# A nanobody against a Roseobacteraceae phage tail assembly protein

Target, the phage tail assembly protein or one domain of it: MNIERTKTFELKFPITHKGEEIKSLTLRRAKMSDVKKITSAKEEDMFDAILQAIADLAGKPLELMDEIDPEDYKPMLDWGQEMLGKFSAN

Starting nanobody: QVQLQESGGGLVQAGGSLRLSCAASGRTVSTYSFGWFRQAPGKEREFVATVDRSGSLIVYADFVKGRFTLSRDNAKNMVYLQMNSLKPEDTAVYYCGAREGLSGVGRVDAVDYWGQGTQVTVSS

Structure prediction before any mutation:
């Protein structure tokens, strides 16, 4: 039985989105369907495709991710890119 | 509202290296994503490499093929492009571009602010 791995990231700078205070975010494991959306993107859309994939892993809309302080966002991006890269489309 | 100043361009022989720098100044520089773009004579400006506001997401154009490395120093508000194994077809004016927010910086029409450009000329 496969146990789906997740990772929780604490925010140094909590945010409020639509009236709800958010102090942490939890990202799910990447699936092949997440990777395929990135590898099928046109070159000019690749940046946005990766960001959308990270938002999908967090189960949050991209507009919420845009509110996160860059210092808090970085470890989530690092972890998410590593997970997405394990399927080796690079 | 950011201002961008490129430097580091010049004349180099094929196979050589150059390091381009983009100094960003203004308010809230940390909320901007950055990109390097280039425009050869008679061609449209094209994406070379982009970096998100955290510095973690870096995307390169396919023609780069591992020859260029983008880095971002948030403490100094600097964005760099290390260009190795340069070819005559890399000859162009290189521009630093900035876009506020998380997404969009990879597209020329979405860039909010441009630098004035720095000329890179690669001789055969």
């Amino acid at each position: 039985m496969n146990i789906e791995r997740t990772k929780t990231f604490e925010l140094k700078f909590p945010i409020t989105h639509k009236g709800e205070e958010i102090k942490s975010l939890t990202l799910r494991r990447a699936k092949m369907s997440d990777v395929k959306k990135i590898t099928s993107a046109k070159e000019e859309d690749m940046f946005d495709a990766i960001l959308q994939a990270i938002a999908d892993l967090a189960g949050k809309p991209l507009e919420l991710m845009d509110e996160i302080d860059p210092e808090d966002y970085k470890p989530m991006l690092d972890w998410g890119q590593e997970m997405l890269g394990k399927f080796s489309a690079n | 509202q950011v201002q961008l100043q490129e430097s580091g361009g010049g004349l180099v022989q094929a196979g050589g290296s150059l390091r381009l720098s983009c100094a960003a100044s203004g308010r809230t520089v940390s909320t901007y994503s950055f990109g390097w773009f280039r425009q050869a004579p008679g061609k449209e400006r094209e994406f070379v490499a982009t970096v998100d506001r955290s510095g973690s997401l870096i995307v390169y154009a396919d023609f780069v093929k591992g020859r260029f490395t983008l880095s971002r120093d948030n403490a100094k508000n600097m964005v760099y492009l290390q260009m190795n194994s340069l070819k005559p077809e890399d000859t162009a004016v290189y521009y630093c571009g900035a876009r506020e927010g998380l997404s969009g910086v990879g597209r020329v029409d979405a860039v909010d602010y441009w630098g004035q450009g720095t000329q890179v000329t690669v001789s055969s």

The site is mostly helical. The target offers hydrophobic side chains, including Met46, Phe47, Leu51, Leu62 and Leu77, alongside acidic ones such as Asp48, Asp66 and Asp78. The nanobody meets them mainly through its CDR2 and CDR3 loops.

All structures and binding effects here are model predictions, not experimental findings. Numbering runs sequentially along each chain, without an antibody scheme. Each variant is built on and compared with the template, the best design so far.

## CDR2 and neighbouring loops around target Phe47

Variant 1 makes T50S, S54N and L57Y in CDR2 and is predicted to bind far worse. In the template, binder Thr50 rests on target Phe47, Ser54 on target Pro70 and Lys74, and Leu57 against target Phe47, Ile50, Leu51 and Gln81. Tyrosine may fit that largely hydrophobic space poorly, but the variant cannot be placed reliably enough to tell.

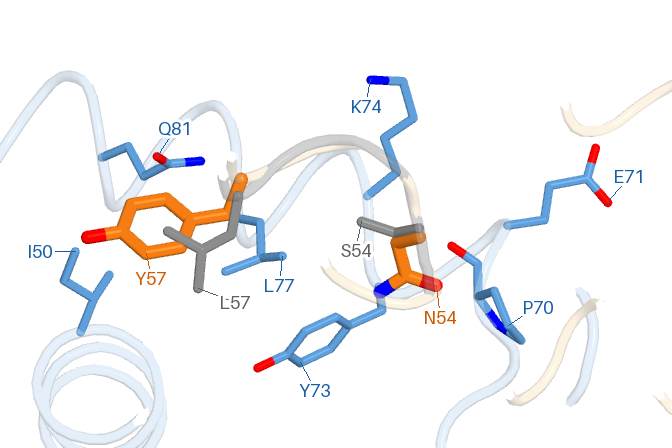
L57Y and S54N overlaid on the template's pose near target Ile50, Pro70 and Lys74, with old side chains gray, new ones orange and target residues blue. Each close-up shows one of several predicted models, with close polar atoms joined by dashes; the description keeps to bonds found in a majority of the models.

With S30N in CDR1 and S103A in CDR3, computed binding goes down. Binder residue 30 only grazes target Pro70 before and after. Ala103 keeps serine's faint contact with target Phe47, Asp48 and Leu51 but no longer reaches Leu62. Such small differences do not explain the drop.

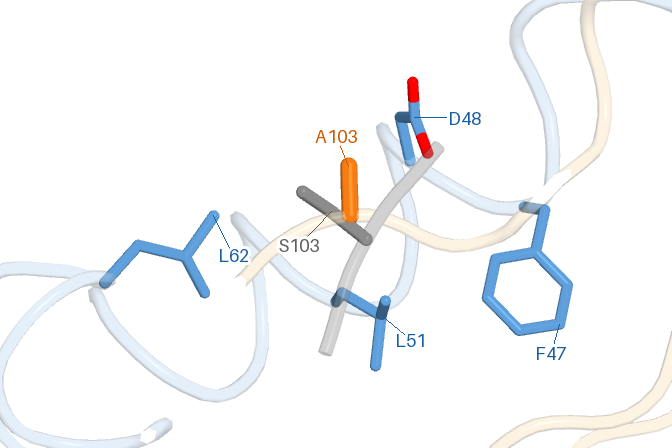
S103A beside target Phe47, Asp48, Leu51 and Leu62.

Variant 3, with S56A, L57Q and V59L in CDR2, is expected to be a much weaker binder. Its pose is uncertain. Alanine lacks the hydroxyl that binder Ser56 offers target Lys74 and Asp78, glutamine makes position 57 polar, and leucine adds bulk where Val59 meets target Met46 and Phe47. Any of these could contribute.

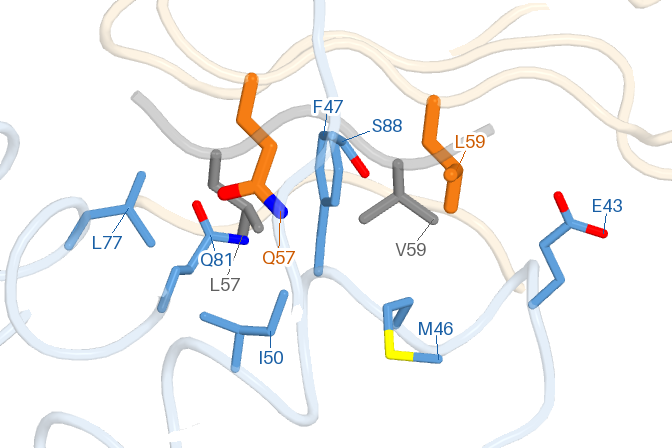
L57Q and V59L near target Met46, Phe47, Ile50 and Gln81.

Predicted binding is far weaker with R53E and S54P in CDR2 plus G104L in CDR3, and no dependable pose emerges. Binder Arg53 forms a salt bridge with target Asp66 and hydrogen bonds to the nearby backbone, so glutamate could bring repulsion. Proline restricts the loop, and leucine may crowd the spot where the Gly104 backbone bonds to target Asp48.

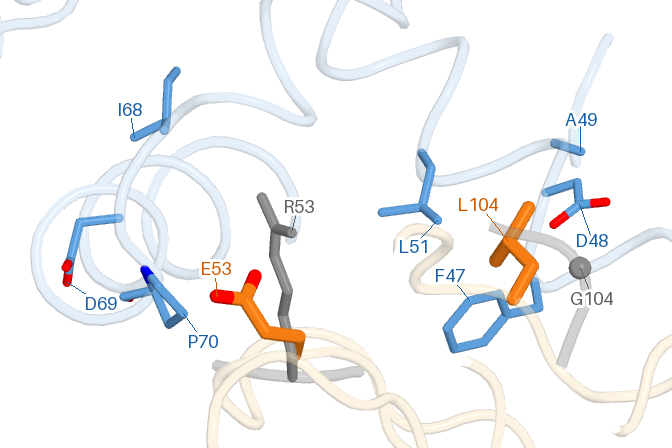
R53E and G104L overlaid on the template's pose near target Asp48, Ile68 and Asp69.

Variant 5 combines V51T, S56L and L57Y in CDR2, and computed binding falls steeply. Binder Val51 only brushes target Phe47, whereas Ser56 and Leu57 are closely engaged. Enlarging both while removing the hydroxyl may spoil the fit, though the new contacts remain unresolved.

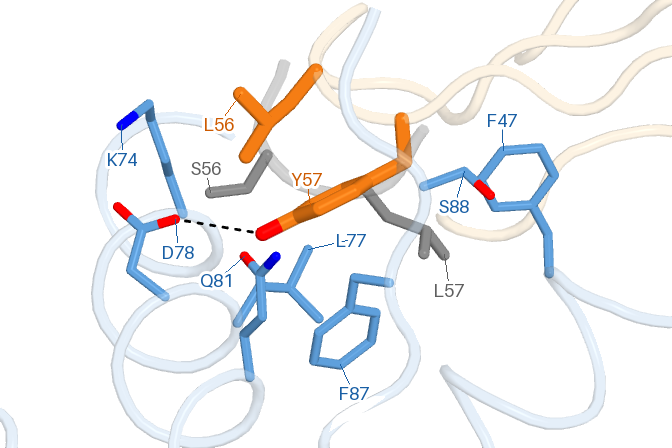
L57Y and S56L near target Phe47, Lys74, Asp78 and Gln81.

V51F and S54N in CDR2, with G101P in CDR3, give much weaker predicted binding. The model finds no convincing placement. Binder Val51 and Gly101 have only marginal contact, with target Phe47 and Asp66 respectively, so altered loop shape is one possibility. Asn54 may also suit target Pro70 and Lys74 less well than serine.

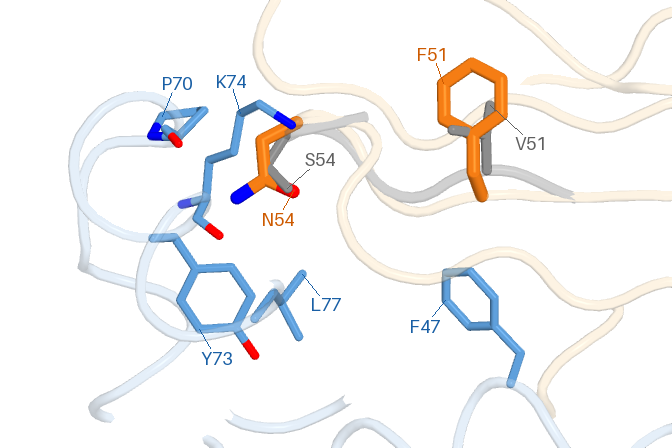
S54N and V51F overlaid on the template's pose near target Phe47, Pro70 and Lys74.

## CDR1 and CDR3 at target Phe47, Asp48 and Leu62

Variant 7 makes S33T in CDR1 with L102I and S103K in CDR3, and is predicted to bind better. Binder Thr33, a methyl group larger than serine, now packs against target Phe47. Ile102 keeps leucine's contacts with target Leu51, Leu62, Met65, Asp66 and Tyr73, including the backbone hydrogen bond to Asp66. Lys103 lies against target Asp48 and Leu62, which serine only grazed, while binder Val105 loses target Phe47. Closer packing and positive charge on an acidic surface plausibly help, though no edit is isolated. This becomes the template.

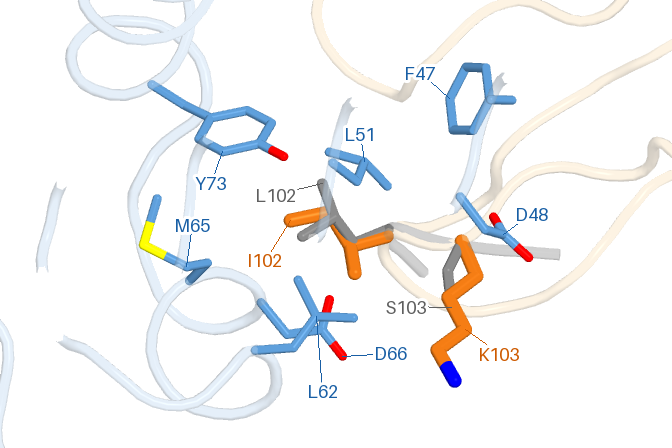
L102I and S103K among target Asp48, Leu51, Leu62, Met65 and Tyr73.

After T33S, I102G and K103G at the same positions, computed binding drops sharply and the pose becomes unreliable. The edits strip away binder Thr33's methyl and the side chains covering target Leu51, Leu62 and Met65. Adjacent glycines may also loosen CDR3.

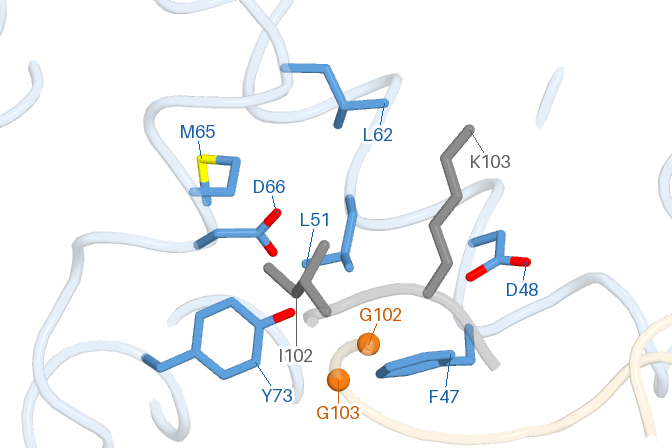
I102G and K103G near target Asp48, Leu51, Leu62 and Met65.

Variant 9 pairs T33M in CDR1 with V59M in CDR2 and is expected to be a far weaker binder. Both original side chains are short, branched and in contact with target Phe47. Long, flexible methionines may not fit there, although no trustworthy pose is available to check this.

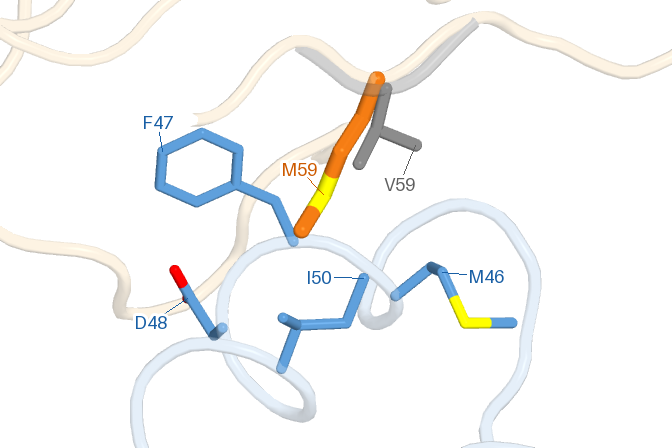
V59M overlaid on the template's pose near target Met46, Phe47 and Ile50.

## The acidic residues around the site

R53Y and V59I in CDR2, together with G106L in CDR3, are predicted to make binding much worse. Tyrosine cannot reproduce binder Arg53's salt bridge to target Asp66. The other edits add bulk beside target Met46, Phe47 and Glu44. With the placement uncertain, the cause stays open.

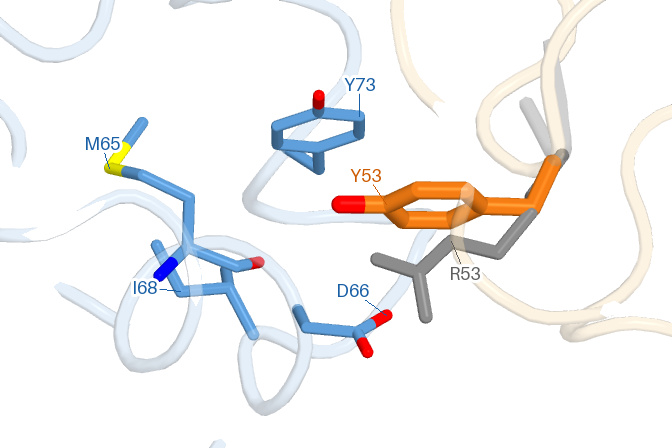
R53Y overlaid on the template's pose near target Met65, Asp66 and Tyr73.

Variant 11 carries G104A, G106P and R107T in CDR3, and predicted binding is far weaker, with no settled pose. In the template, binder Arg107 lies on target Glu44 and forms a salt bridge with Asp45. Threonine removes that charge, and replacing both glycines may disturb the backbone bond from binder residue 104 to target Asp48.

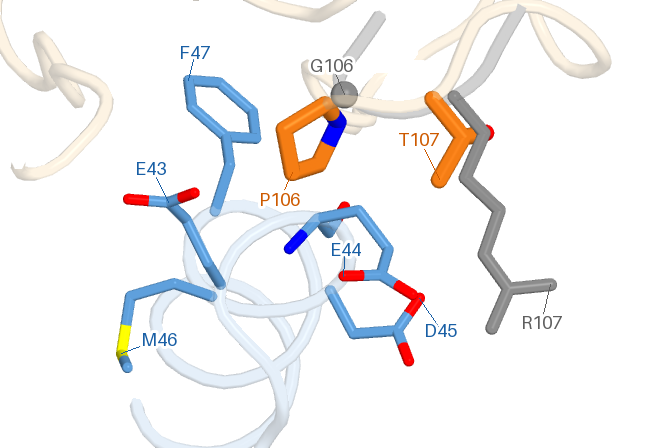
R107T and G106P overlaid on the template's pose near target Glu44 and Asp45.

With S56E and V59I in CDR2, computed binding goes down sharply. Binder Ser56 packs on target Leu77 and hydrogen bonds to Asp78 and Gln81 in this template. Glu56 trades these for a salt bridge with target Lys74 and sits close to the like-charged Asp78. Ile59 retains valine's partners, so the exchange at 56 is the likelier cause: a new salt bridge need not repay lost hydrogen bonds and added repulsion.

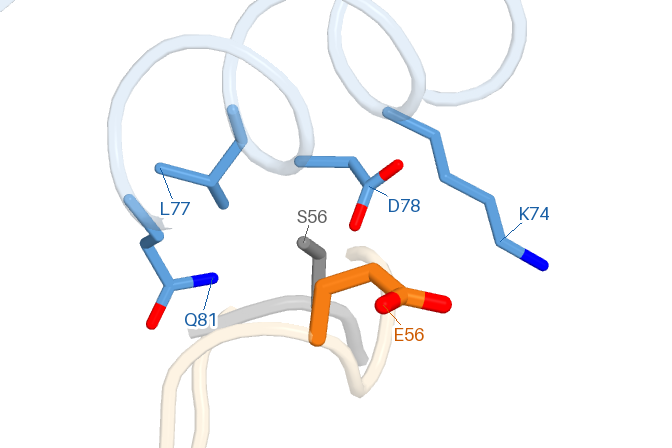
S56E among target Lys74, Leu77, Asp78 and Gln81.

## CDR2 and CDR3 around target Asp66 and Tyr73

Variant 13, with T50I and S54R in CDR2 and I102T in CDR3, is predicted to bind far worse. Binder Ile50 still meets target Phe47. Arg54 leaves target Lys74 and hydrogen bonds to the backbone of Met65, Asp66 and Ile68. However, the smaller, polar Thr102 touches only target Asp66, and binder Ser56 loses its hold on target Leu77 and Asp78 and its backbone bond to Gln81. These losses appear to outweigh the new bonds.

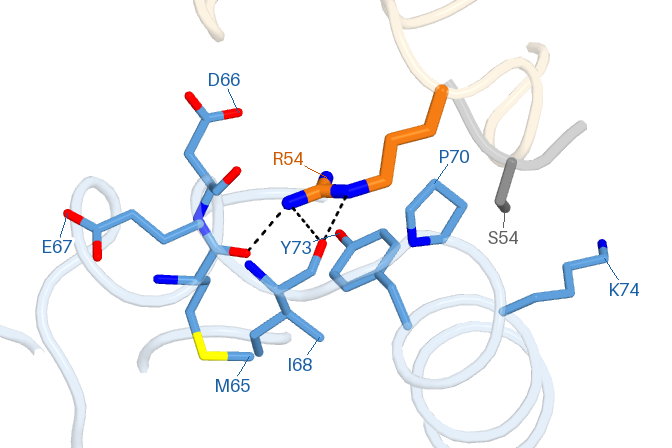
S54R near target Met65, Asp66, Ile68 and Pro70.

R53W in CDR2 and R99K in CDR3 yield what is expected to be a much weaker binder. The template's arginines form salt bridges, binder Arg53 with target Asp66 and Arg99 with target Asp48. Tryptophan is bulky and uncharged, and lysine keeps the charge with different reach and geometry. The pose is too uncertain to show which matters.

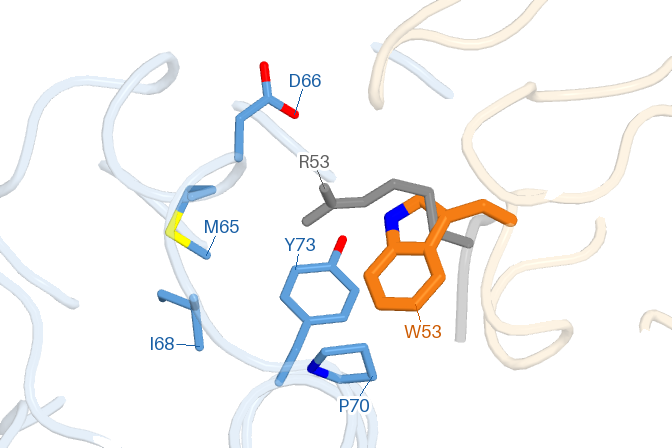
R53W near target Met65, Asp66, Pro70 and Tyr73.

Variant 15 makes G101P, I102L and G106S in CDR3, and computed binding falls a long way. Binder Pro101 and Ser106 gain closer contact with target Asp66 and Glu44 respectively, and binder Arg53 reaches target Tyr73. But Leu102 retains only target Asp66, and Lys103 leaves target Asp48 and Leu62. Leucine fills the hydrophobic patch in the starting design, so a loop reshaped by the other edits, perhaps the proline, is the more likely explanation.

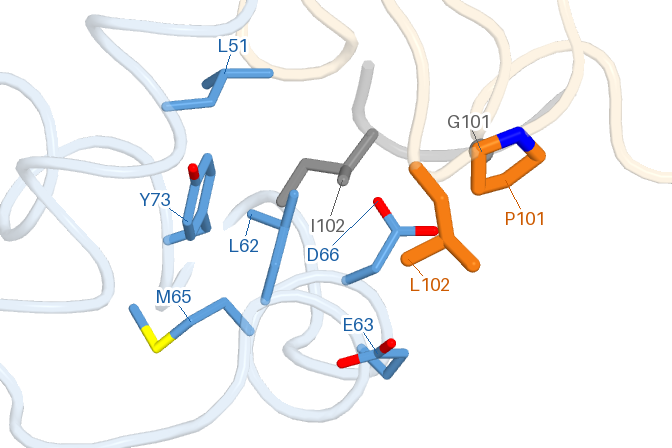
I102L and G101P near target Leu51, Leu62, Met65 and Asp66.

With R53H in CDR2 and G106A in CDR3, predicted binding is essentially unchanged. Binder His53 gives up the bonds to target Asp66 and rests on Tyr73, while Ala106 packs on target Glu44. Binder Ile102 loses target Tyr73 and its bond to Asp66, and Lys103 loses target Leu62. The new packing may compensate, and the salt bridge at 53 appears dispensable here. The template stays.

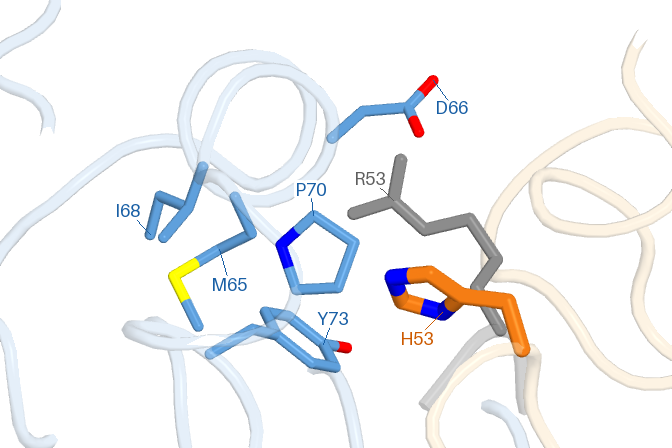
R53H near target Asp66, Pro70 and Tyr73.

## Loop flanks and the rim of the site

Variant 17, with T50S and V51I in CDR2, is predicted to bind about as well as the template, which is kept. Binder Ser50 packs on target Phe47 as threonine does, and Ile51 only skims it, like valine. This tolerance suggests that the other edits lie behind variant 1's result.

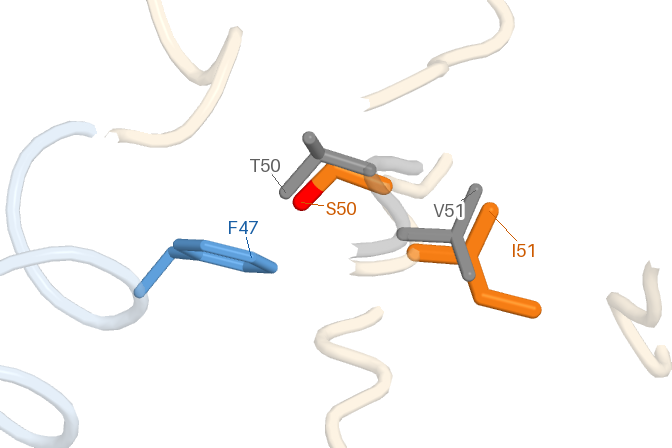
T50S and V51I beside target Phe47.

V29I in CDR1 and A110S in CDR3 make computed binding go up. Neither binder position touches the target consistently before or after, so contacts do not explain the gain. An indirect effect on loop shape is possible. Both edits enter the template.

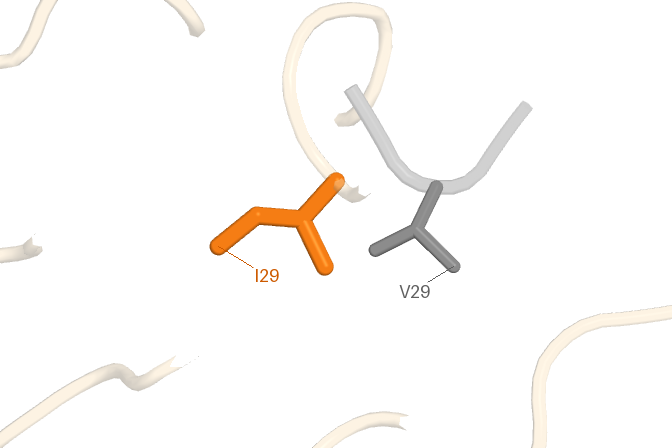
V29I, with no target residue close enough to be drawn.

Variant 19 brings T33A in CDR1, R53W in CDR2 and K103R in CDR3, and is predicted to bind far worse. The pose shifts. Binder Ala33 loses target Phe47. Trp53 exchanges arginine's polar bonds for packing on target Pro70, Tyr73, Lys74 and Leu77, while Arg103 leaves target Asp48 and forms a salt bridge with Asp66. Binder Ser56 loses target Leu77 and Asp78. The new contacts seem to come at the cost of the original fit.

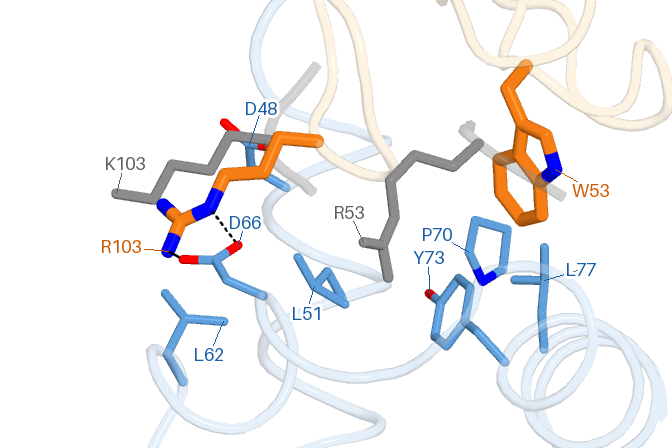
R53W and K103R near target Leu62, Asp66, Pro70 and Tyr73.

## What this target wants from a binder

The best design is variant 18, carrying V29I, S33T, L102I, S103K and A110S. It is predicted to bind far better than the start, with moderate confidence in the modelled interface.

Final nanobody: QVQLQESGGGLVQAGGSLRLSCAASGRTISTYTFGWFRQAPGKEREFVATVDRSGSLIVYADFVKGRFTLSRDNAKNMVYLQMNSLKPEDTAVYYCGAREGIKGVGRVDSVDYWGQGTQVTVSS

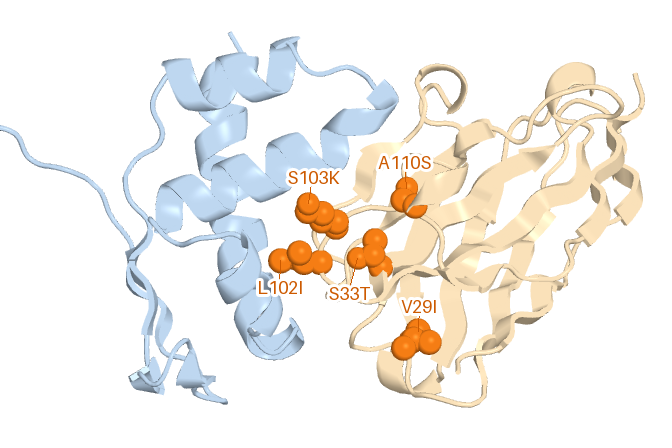
The final complex, target pale blue and binder pale orange, with side chains that differ from the start as orange spheres.

The predictions favor compact side chains around target Phe47: binder Thr33, threonine or serine at 50, Leu57 and Val59. They favor isoleucine or leucine at 102, held against target Leu51, Leu62, Met65 and Tyr73, with Lys103 alongside. Ile29 and Ser110 are favored as a pair, for reasons the contacts do not show.

At the polar rim, the favored design keeps binder Ser54 small and Ser56 hydrogen bonded to target Asp78 and Gln81. Binder Gly104 bonds to target Asp48 through its backbone, Arg107 pairs with target Glu44 and Asp45, and Arg53 pairs with target Asp66, although histidine is tolerated at 53 alongside Ala106.

The predictions disfavor variants with acids at binder positions 53 or 56, large aromatics at 53 or 57, small or polar residues at 102, or prolines in these loops. Every variant combines edits, so these are patterns across designs rather than verdicts on single residues.